How does an antibody grip a surface that mixes acidic, basic and oily side chains? This site on a UrcA family protein poses that problem across helices and a loop, where any polar group covered up must trade water for a new partner. All structures and binding changes here are computed predictions, with nothing measured in a laboratory.

Target sequence: MKIRLPAVAMLALIASGPARAAALSEAEATFLEQLVTASVVLEQRCTGYEVDGSGSVQLGARLLGSPDAAMAIIDAYAAAIKAHDGESYDPGKFRPEVAEAARRTFRRVRTDLIRNPKRACADHGESSAARGLLRRY

Starting antibody variable domains: VH: QVQLVQSGAEVKKPGASVKVSCKASGYTFTDYIIHWVRQAPGQGLEWMGWIDPHYGATNYAQKVQGRVTMTADTSTSTAYMDLRSLRSDDTAVYYCARLGHRPDSTVWGQGTTVTVSS VL: DIVMTQTPLSLSVTPGQPASISCKSSQSLPEDLYGIALYWYLQKPGQPPQLLIYEVSNRFSGVPDRFSGSGSGTDFTLKISRVEAEDVGIYYCMQNTDLIATFGQGTKVEIK

In silico complex, binder last:
């Protein structure tokens, strides 16, 4: 019988238990972790950092071998954020495995921020800046 | 200033259909998902699903899957919830809502009472 | 779906006394980009739900400071330090992880 298909990520909920979520390559997972880390630095009010222009595409292109591969991950992450926020998102861009992996990285970085906010902001902010995702101001 | 204004009360017989409207104002209608939530008399709130007005995507709660259709008319900034094959246990107040993480994202309609009786 | 279980389902309080409402989720609620998607609503008779607390512990604009929320993992609590007549109604916890909203059964708060 026809399986119910929610707009995008909700389809994966039926199989969300021990289902394999490892559709991401090691390079894709690494790039996504770095994107999420930079996002947390900006959203959690770590002062002194701002978005560095095209840095995310440049970093992703270096790690994944092409700007198109970088954009695919960036688009999937943006869709995951919008879906979480209750905003309209492109269902063709949403990937449940990206949303799940982003949440794991977010939990790790937020744990660091809870334990030692000043150090975590500095560590994650500086590493994001070194990667070209953020810049100091 | 953000508002969701719903259509008026309905009385229906079992087996009929009902279509509730939800008109949005004070924000860009296509930017946000609209949830539908119902509440039977003396009962708690029950999520029914949502519609994305921009892309037309929907997600329905399993309990109402197959009986509900959610649509949006972007020209009138109005969302609709159509519930078919009504049963007496569909008697409820039906709400539309914007539900989001940010505190300013949350808006509820005033509710629409639907009574299903013989 | 994540099931939210509230206790108690009904609470009769002498004015000026504290009240506490528990909400337990069937699985640990994940911390996401903005926090844990756990909310408290008050529904007064004949009205839609109104937001009291967002993301576990933050009071919505205009909510008196006698309301506070706390919790993590599977266990969340709403406290009212001193119940007033205007606080009568049904309180709901809600989680909204991954755009699937689920609500507790509600806790009816009445004045003795």
């Amino acid at each position: 019988m026809k399986i119910r298909l929610p707009a995008v990520a909700m389809l994966a909920l039926i199989a969300s238990g021990p289902a394999r979520a490892a559709a991401l390559s090691e390079a894709e997972a690494t790039f996504l972790e770095q994107l999420v880390t930079a996002s947390v630095v900006l959203e959690q009010r770590c002062t002194g950092y701002e978005v560095d222009g095209s840095g995310s595409v440049q970093l992703g292109a270096r790690l994944l071998g092409s700007p198109d591969a970088a954009m695919a991950i960036i688009d999937a992450y943006a869709a995951a954020i919008k879906a979480h926020d209750g905003e309209s998102y492109d269902p063709g861009k949403f990937r449940p495995e990206v949303a799940e992996a982003a949440r794991r990285t977010f939990r790790r970085v937020r744990t660091d921020l809870i334990r030692n906010p000043k150090r975590a902001c500095a560590d994650h902010g500086e590493s994001s800046a070194a990667r070209g995702l953020l810049r100091r101001y | 200033q953000v508002q969701l204004v719903q259509s008026g009360a309905e009385v229906k017989k079992p087996g009929a259909s009902v279509k509730v409207s939800c008109k949005a104002s004070g924000y860009t209608f296509t930017d946000y998902i609209i949830h539908w939530v119902r509440q039977a008399p003396g009962q708690g709130l029950e999520w029914m699903g949502w519609i994305d007005p921009h892309y037309g995507a929907t997600n329905y709660a399993q309990k109402v899957q197959g009986r509900v259709t959610m649509t949006a008319d972007t020209s009138t900034s109005t969302a609709y919830m159509d519930l078919r094959s009504l049963r007496s246990d569909d008697t409820a107040v039906y709400y539309c809502a914007r539900l989001g993480h940010r505190p300013d994202s949350t808006v509820w309609g005033q509710g629409t009472t639907v009574t299903v009786s013989s | 779906d994540i099931v939210m279980t509230q206790t108690p389902l009904s609470l009769s309080v002498t004015p000026g006394q504290p009240a506490s409402i528990s909400c337990k989720s069937s699985q640990s609620l994940p911390e996401d980009l903005y926090g844990i998607a756990l909310y408290w609503y008050l529904q007064k008779p004949g009205q839609p739900p109104q937001l009291l607390i967002y993301e576990v512990s933050n009071r919505f604009s205009g909510v008196p400071d006698r309301f506070s929320g706390s919790g993590s993992g599977t266990d969340f609590t709403l406290k009212i330090s001193r119940v007033e007549a205007e606080d009568v109604g049904i309180y709901y916890c809600m989680q909204n992880t991954d755009l699937i909203a689920t609500f507790g059964q509600g806790t009816k708060v009445e004045i003795k």

Numbering is sequential along each chain. Antibody residues are marked heavy or light, and unmarked residues belong to the target. Initially, the heavy chain lies along the stretch from His84 to Pro91, while the light chain mainly faces the helices. Each design is compared with the working design, the best so far.

What happens on changing heavy aspartate 52 to tyrosine? The aspartate hydrogen-bonds to Ser88 and the backbone of Tyr89. Predicted affinity decreases, and the change is dropped. No reliable pose emerges, but a bulky ring probably cannot reproduce those short polar links.

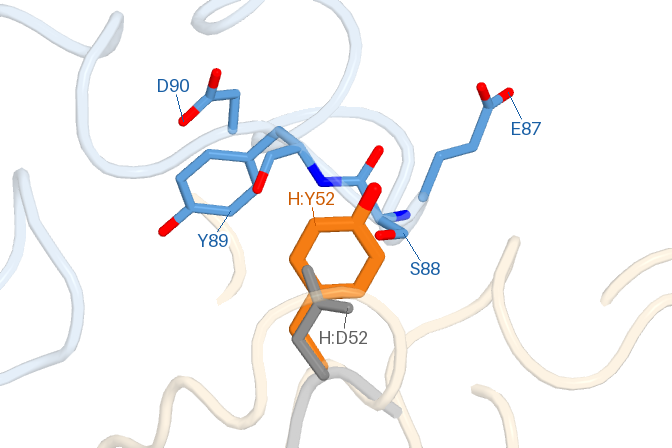
Heavy aspartate 52 to tyrosine, overlaid on the earlier pose, with the old side chain gray, the new one orange and target Glu87 to Asp90 blue. The close-ups each come from a single predicted structure, whose polar contacts are dashed; only those that persist from model to model count as bonds in the text.

How about heavy aspartate 31 to tyrosine with light leucine 99 to phenylalanine? The aspartate bonds to Ser88 backbone to backbone, and the leucine rests against Ala83. This is a poorer predicted binder and is set aside. Crowding is plausible, but the pose is uncertain and neither change is isolated.

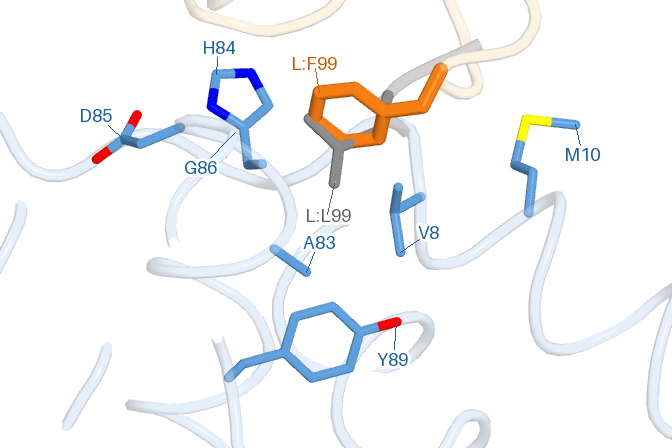
Light leucine 99 to phenylalanine, near target Ala83, His84 and Tyr89.

Does changing heavy alanine 57 to serine matter, when the alanine has no consistent target contact? Predicted affinity increases, and the serine enters the working design. It only grazes Pro91, so the contacts do not explain the gain.

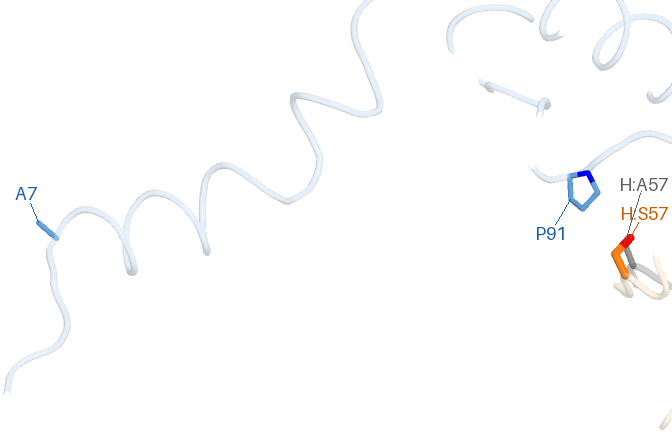
Heavy alanine 57 to serine, near target Pro91.

What follows from light aspartate 32 to methionine? The aspartate lies against His84 and Arg103, hydrogen-bonding to the histidine. Predicted affinity is about the same, so the aspartate stays. Methionine packs against both residues without the hydrogen bond, and light Leu99 gains contact with Tyr89. Packing may matter more than charge here.

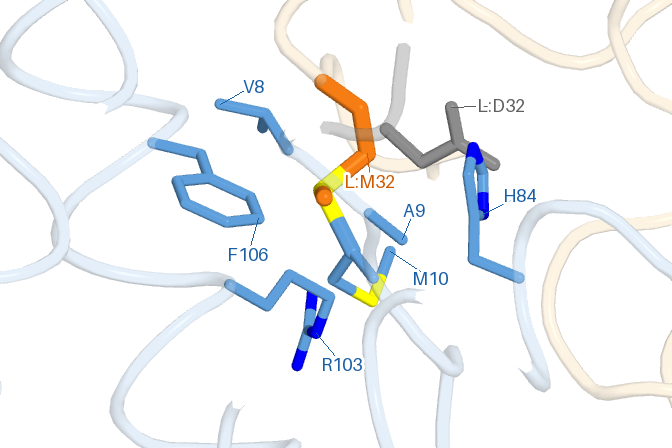
Light aspartate 32 to methionine, with target His84, Arg103 and Phe106.

And heavy histidine 101 to serine, where the histidine touches and hydrogen-bonds to His84? The change is predicted to be tolerated, with no gain, and is not adopted. Serine still touches His84 and bonds to Asp85, suggesting that a small polar group can stand in for the ring.

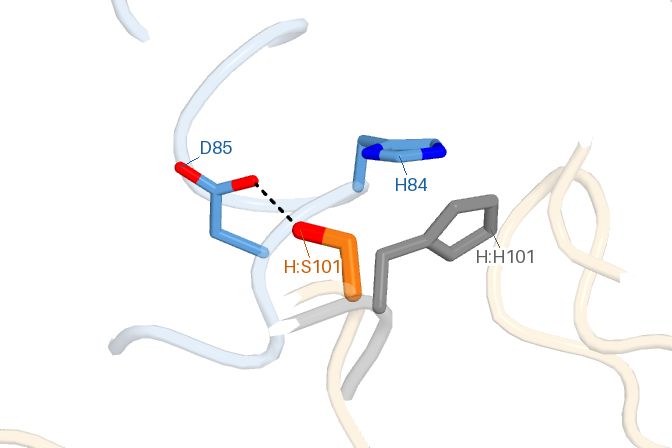
Heavy histidine 101 to serine, beside target His84 and Asp85.

What comes of pairing heavy tyrosine 55 to histidine with heavy serine 57 to phenylalanine? The tyrosine covers Tyr89, Asp90 and Pro91, while the serine brushes Pro91. Predicted affinity decreases sharply, and both changes are discarded. With no dependable pose, lost tyrosine packing and added bulk nearby remain only candidate explanations.

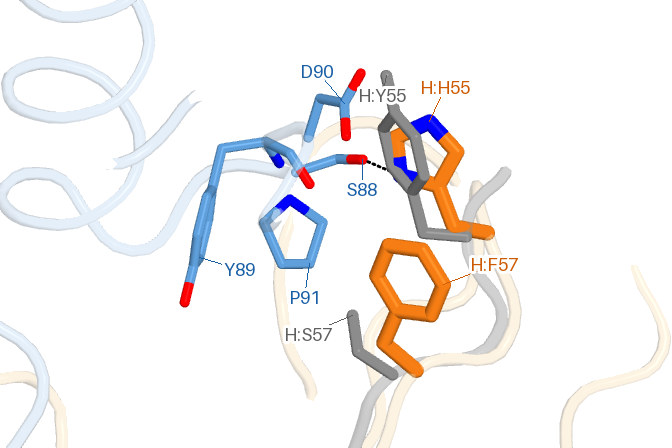
Heavy tyrosine 55 to histidine and serine 57 to phenylalanine, along target Ser88 to Pro91.

How do light glutamate 31 to aspartate and light leucine 33 to phenylalanine fare together? In the working design, the glutamate touches Phe106 and forms a salt bridge with Arg110, and the leucine touches Ile81. The pair is predicted to be advantageous and is carried forward.

Light Phe33 nestles among Ala80, Ile81, His84, Ala102, Arg103 and Phe106. Light Asp31 meets Arg107 through packing and a backbone hydrogen bond, and light Tyr34 gains Phe106. The larger ring probably fills the space between helices better than leucine, although the two changes cannot be credited separately.

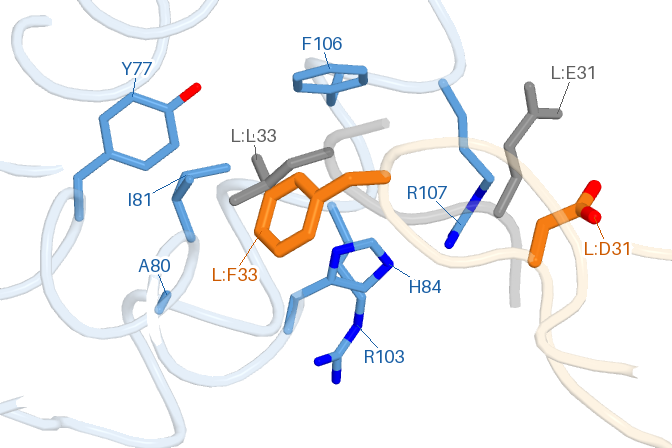
Light leucine 33 to phenylalanine and glutamate 31 to aspartate, with target Ile81, His84, Phe106 and Arg107.

What of heavy tryptophan 50 to leucine with heavy histidine 54 to tryptophan? The old residues only skim Tyr89 and Ser88, respectively. The result is a far poorer predicted binder and is not kept. Leucine has no stable target contact, the new tryptophan merely skims Ser88, and light Asp31 loses its hydrogen bond to Arg107. These differences hardly explain so large a drop; perhaps heavy Trp50 supports the antibody's own loops.

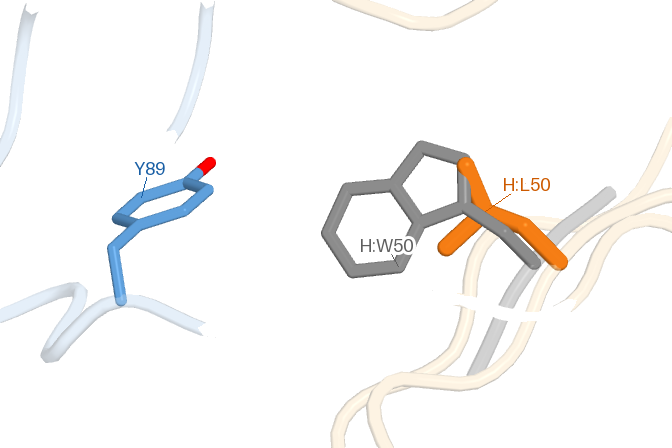
Heavy tryptophan 50 to leucine, near target Tyr89.

What if heavy tyrosine 32 to arginine and serine 57 to methionine join light tyrosine 34 to methionine and aspartate 98 to tyrosine? Heavy Tyr32 leans on Glu87, while heavy Ser57 and light Asp98 graze Pro91 and Arg103, respectively. Light Tyr34 contacts Glu43, His84 and Phe106, with a backbone hydrogen bond to Arg110.

The combination is predicted to be very damaging and is dropped. Heavy Arg32 retains Glu87, and heavy Met57 and light Tyr98 add packing, but light Met34 keeps only His84. Losing the light tyrosine's reach may contribute, though any of the changes could be responsible.

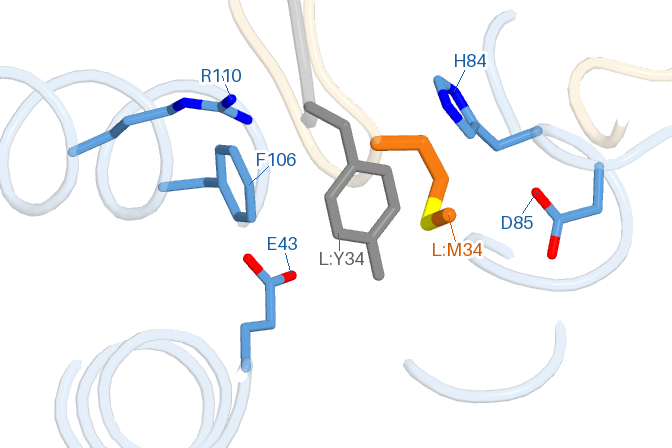
Light tyrosine 34 to methionine, with target Glu43, His84, Phe106 and Arg110.

Where do heavy aspartate 31 to asparagine and tyrosine 55 to aspartate lead, alongside light aspartate 32 to arginine and tyrosine 34 to lysine? The old heavy residues span Ser88 to Pro91. The light pair share His84, with the aspartate also meeting Arg103 and the tyrosine Glu43, Phe106 and Arg110. Predicted affinity decreases greatly, leaving the working design unchanged. The pose is unreliable, but removing aromatic rings and placing positive charges near target arginines could both be costly.

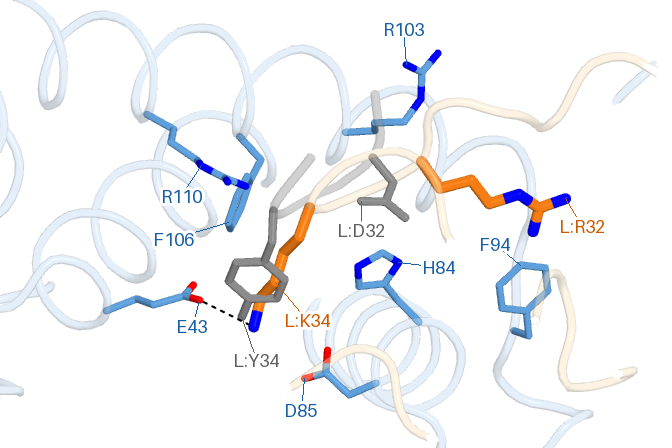
Light tyrosine 34 to lysine and aspartate 32 to arginine, with target Glu43, His84, Arg103 and Arg110.

What does light tyrosine 34 to alanine do alone, at the position contacting Glu43, His84, Phe106 and Arg110? It gives a poorer predicted binder, so tyrosine stays. Alanine loses Glu43 and scarcely reaches the others, while light Asp32 loses its packing against His84. This isolated change suggests that the large side chain is useful for spanning the helices.

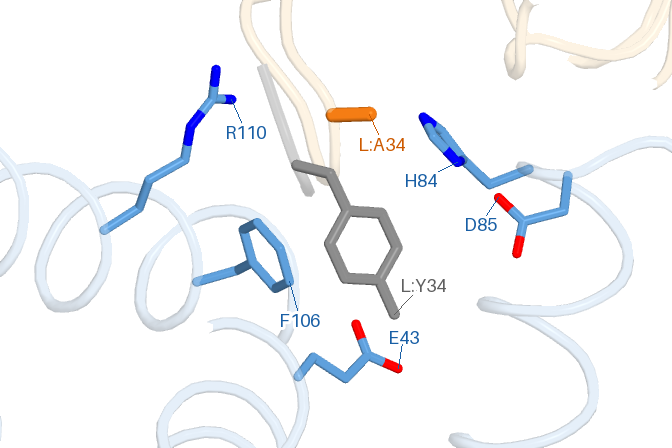
Light tyrosine 34 to alanine, with target Glu43, His84, Phe106 and Arg110.

How does a design fare with heavy aspartate 31 to asparagine, tryptophan 50 to methionine and glycine 100 to leucine, plus light aspartate 31 to tryptophan? In that order, the old residues bond to Ser88's backbone, brush Tyr89, graze Asp85 and Gly86, and engage Arg107.

Predicted affinity decreases, and none is retained. Heavy Asn31 preserves the backbone bond, heavy Leu100 meets Gly86, and light Trp31 lies against Arg107 with a backbone bond to Arg103. However, heavy Met50 has no lasting contact, and heavy His101 loses a hydrogen bond to His84. These losses may outweigh the additions.

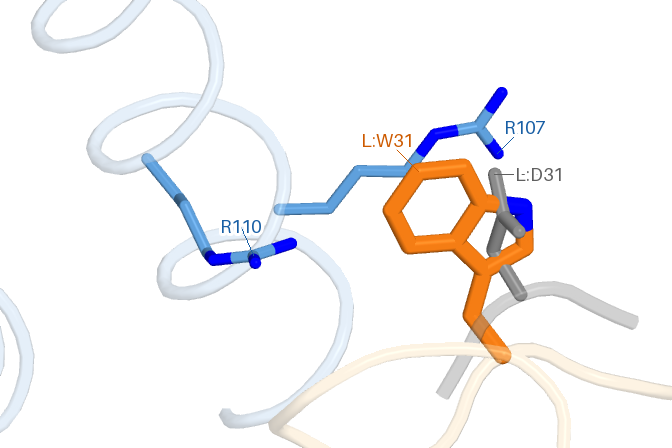
Light aspartate 31 to tryptophan, near target Arg107 and Arg110.

What about heavy isoleucine 33 to tryptophan with light aspartate 31 to serine? The isoleucine touches Glu87 and Tyr89 and pairs backbones with Gly86; the aspartate engages Arg107. This is predicted to be damaging and is left behind. Tryptophan keeps Gly86 and Tyr89, adding Ala83 and a bond to Glu87's backbone, while serine touches Arg107 without the hydrogen bond. Strain from the larger ring is possible, but the contacts give no clear cause.

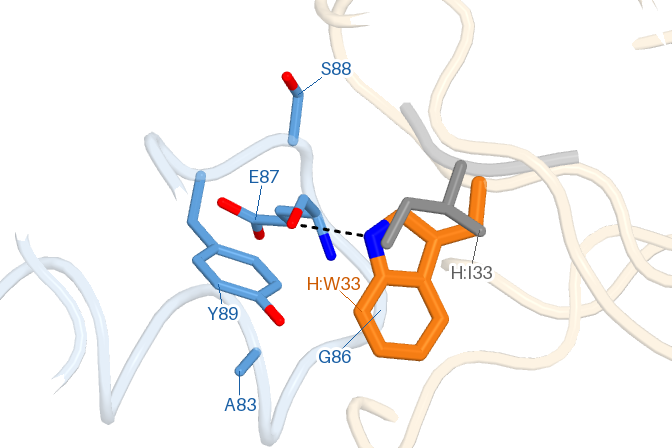
Heavy isoleucine 33 to tryptophan, with target Ala83 and Gly86 to Tyr89.

Does heavy histidine 54 to asparagine make a difference? The histidine lightly brushes Ser88. Predicted affinity is essentially unchanged, and histidine remains. Asparagine makes the same glancing contact, so neither seems to contribute much directly.

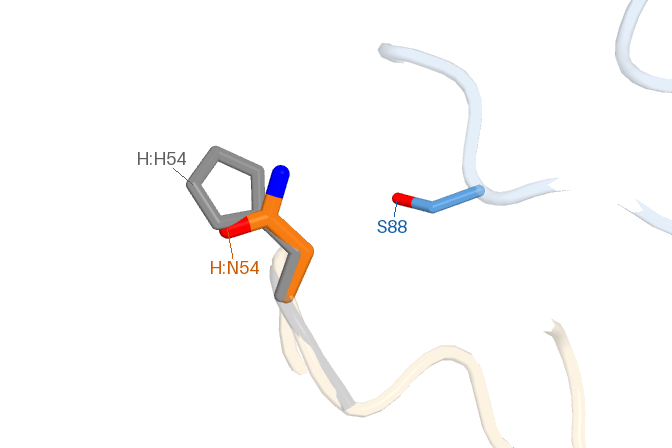
Heavy histidine 54 to asparagine, beside target Ser88.

What results from heavy histidine 101 to serine and aspartate 104 to serine, with light aspartate 32 to methionine and asparagine 96 to leucine? Heavy His101 hydrogen-bonds to His84, light Asp32 rests against His84 and Arg103, and the others have no regular target contact. This is a better predicted binder and becomes the working design.

Heavy Ser101 keeps the bonds to His84 and adds one between backbones, light Met32 preserves the packing, and light Phe33 gains Tyr77. Heavy Ser104 and light Leu96 stay out of steady contact. Since heavy Ser101 and light Met32 are each neutral alone in an earlier design, the gain may reflect their combination, their altered surroundings or indirect effects of the other changes.

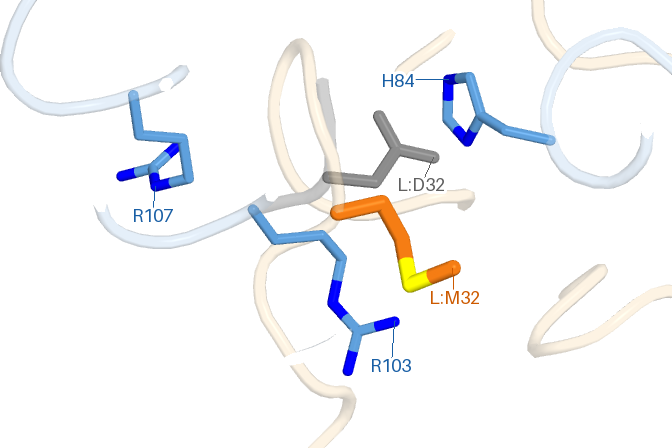
Light aspartate 32 to methionine, with target His84, Arg103 and Arg107.

What is the effect of light aspartate 31 to phenylalanine, now that the aspartate touches Arg107 and forms a salt bridge with it? The change is predicted to be tolerated, without improvement, and is not adopted. The ring lies against Arg107, so packing may compensate for the lost charge pair.

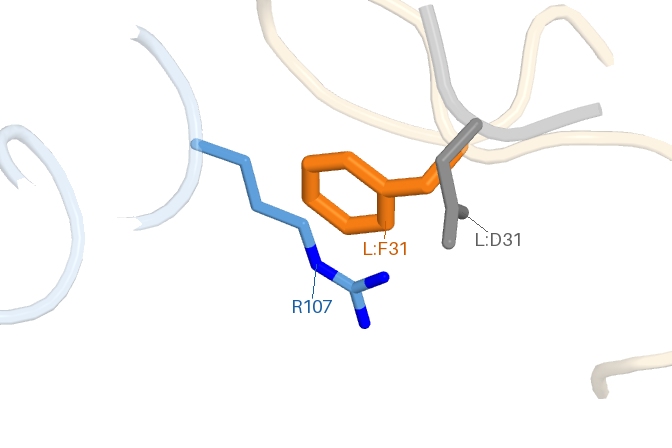
Light aspartate 31 to phenylalanine, beside target Arg107.

The best design overall carries heavy Ser57, Ser101 and Ser104 with light Asp31, Met32, Phe33 and Leu96. It is a far better predicted binder than the start, with moderate confidence in its modelled interface.

Final sequence: VH: QVQLVQSGAEVKKPGASVKVSCKASGYTFTDYIIHWVRQAPGQGLEWMGWIDPHYGSTNYAQKVQGRVTMTADTSTSTAYMDLRSLRSDDTAVYYCARLGSRPSSTVWGQGTTVTVSS VL: DIVMTQTPLSLSVTPGQPASISCKSSQSLPDMFYGIALYWYLQKPGQPPQLLIYEVSNRFSGVPDRFSGSGSGTDFTLKISRVEAEDVGIYYCMQLTDLIATFGQGTKVEIK

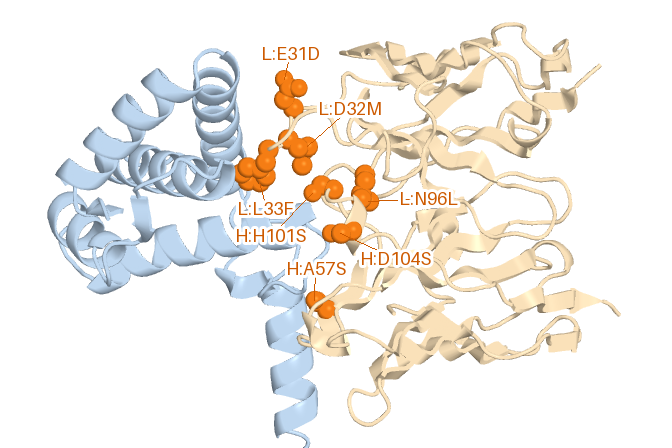
The final complex, with the target pale blue, the antibody pale orange and side chains that differ from the start as orange spheres.

What, then, does this target want? Against the helices, the predictions favor aromatic side chains: phenylalanine at light 33, packed among Ile81, His84 and Phe106, and tyrosine at light 34, reaching from Glu43 to Arg110. Around His84, they accept a hydrogen-bonding serine or histidine at heavy 101 and methionine or aspartate at light 32. Heavy Arg102 pairs with Asp85, though it is never varied, whereas a charge at light 31 appears optional.

Along the target loop, the predictions favor keeping the compact, polar heavy Asp52 and the backbone bonds from heavy 31 and 33. They also favor serine over alanine at heavy 57 and, on evidence from combined changes only, retaining heavy Ile33, Trp50 and Tyr55 around Tyr89. They argue against a bulky ring at heavy 52, trimming light Tyr34, or assuming that a larger side chain with more contacts must help.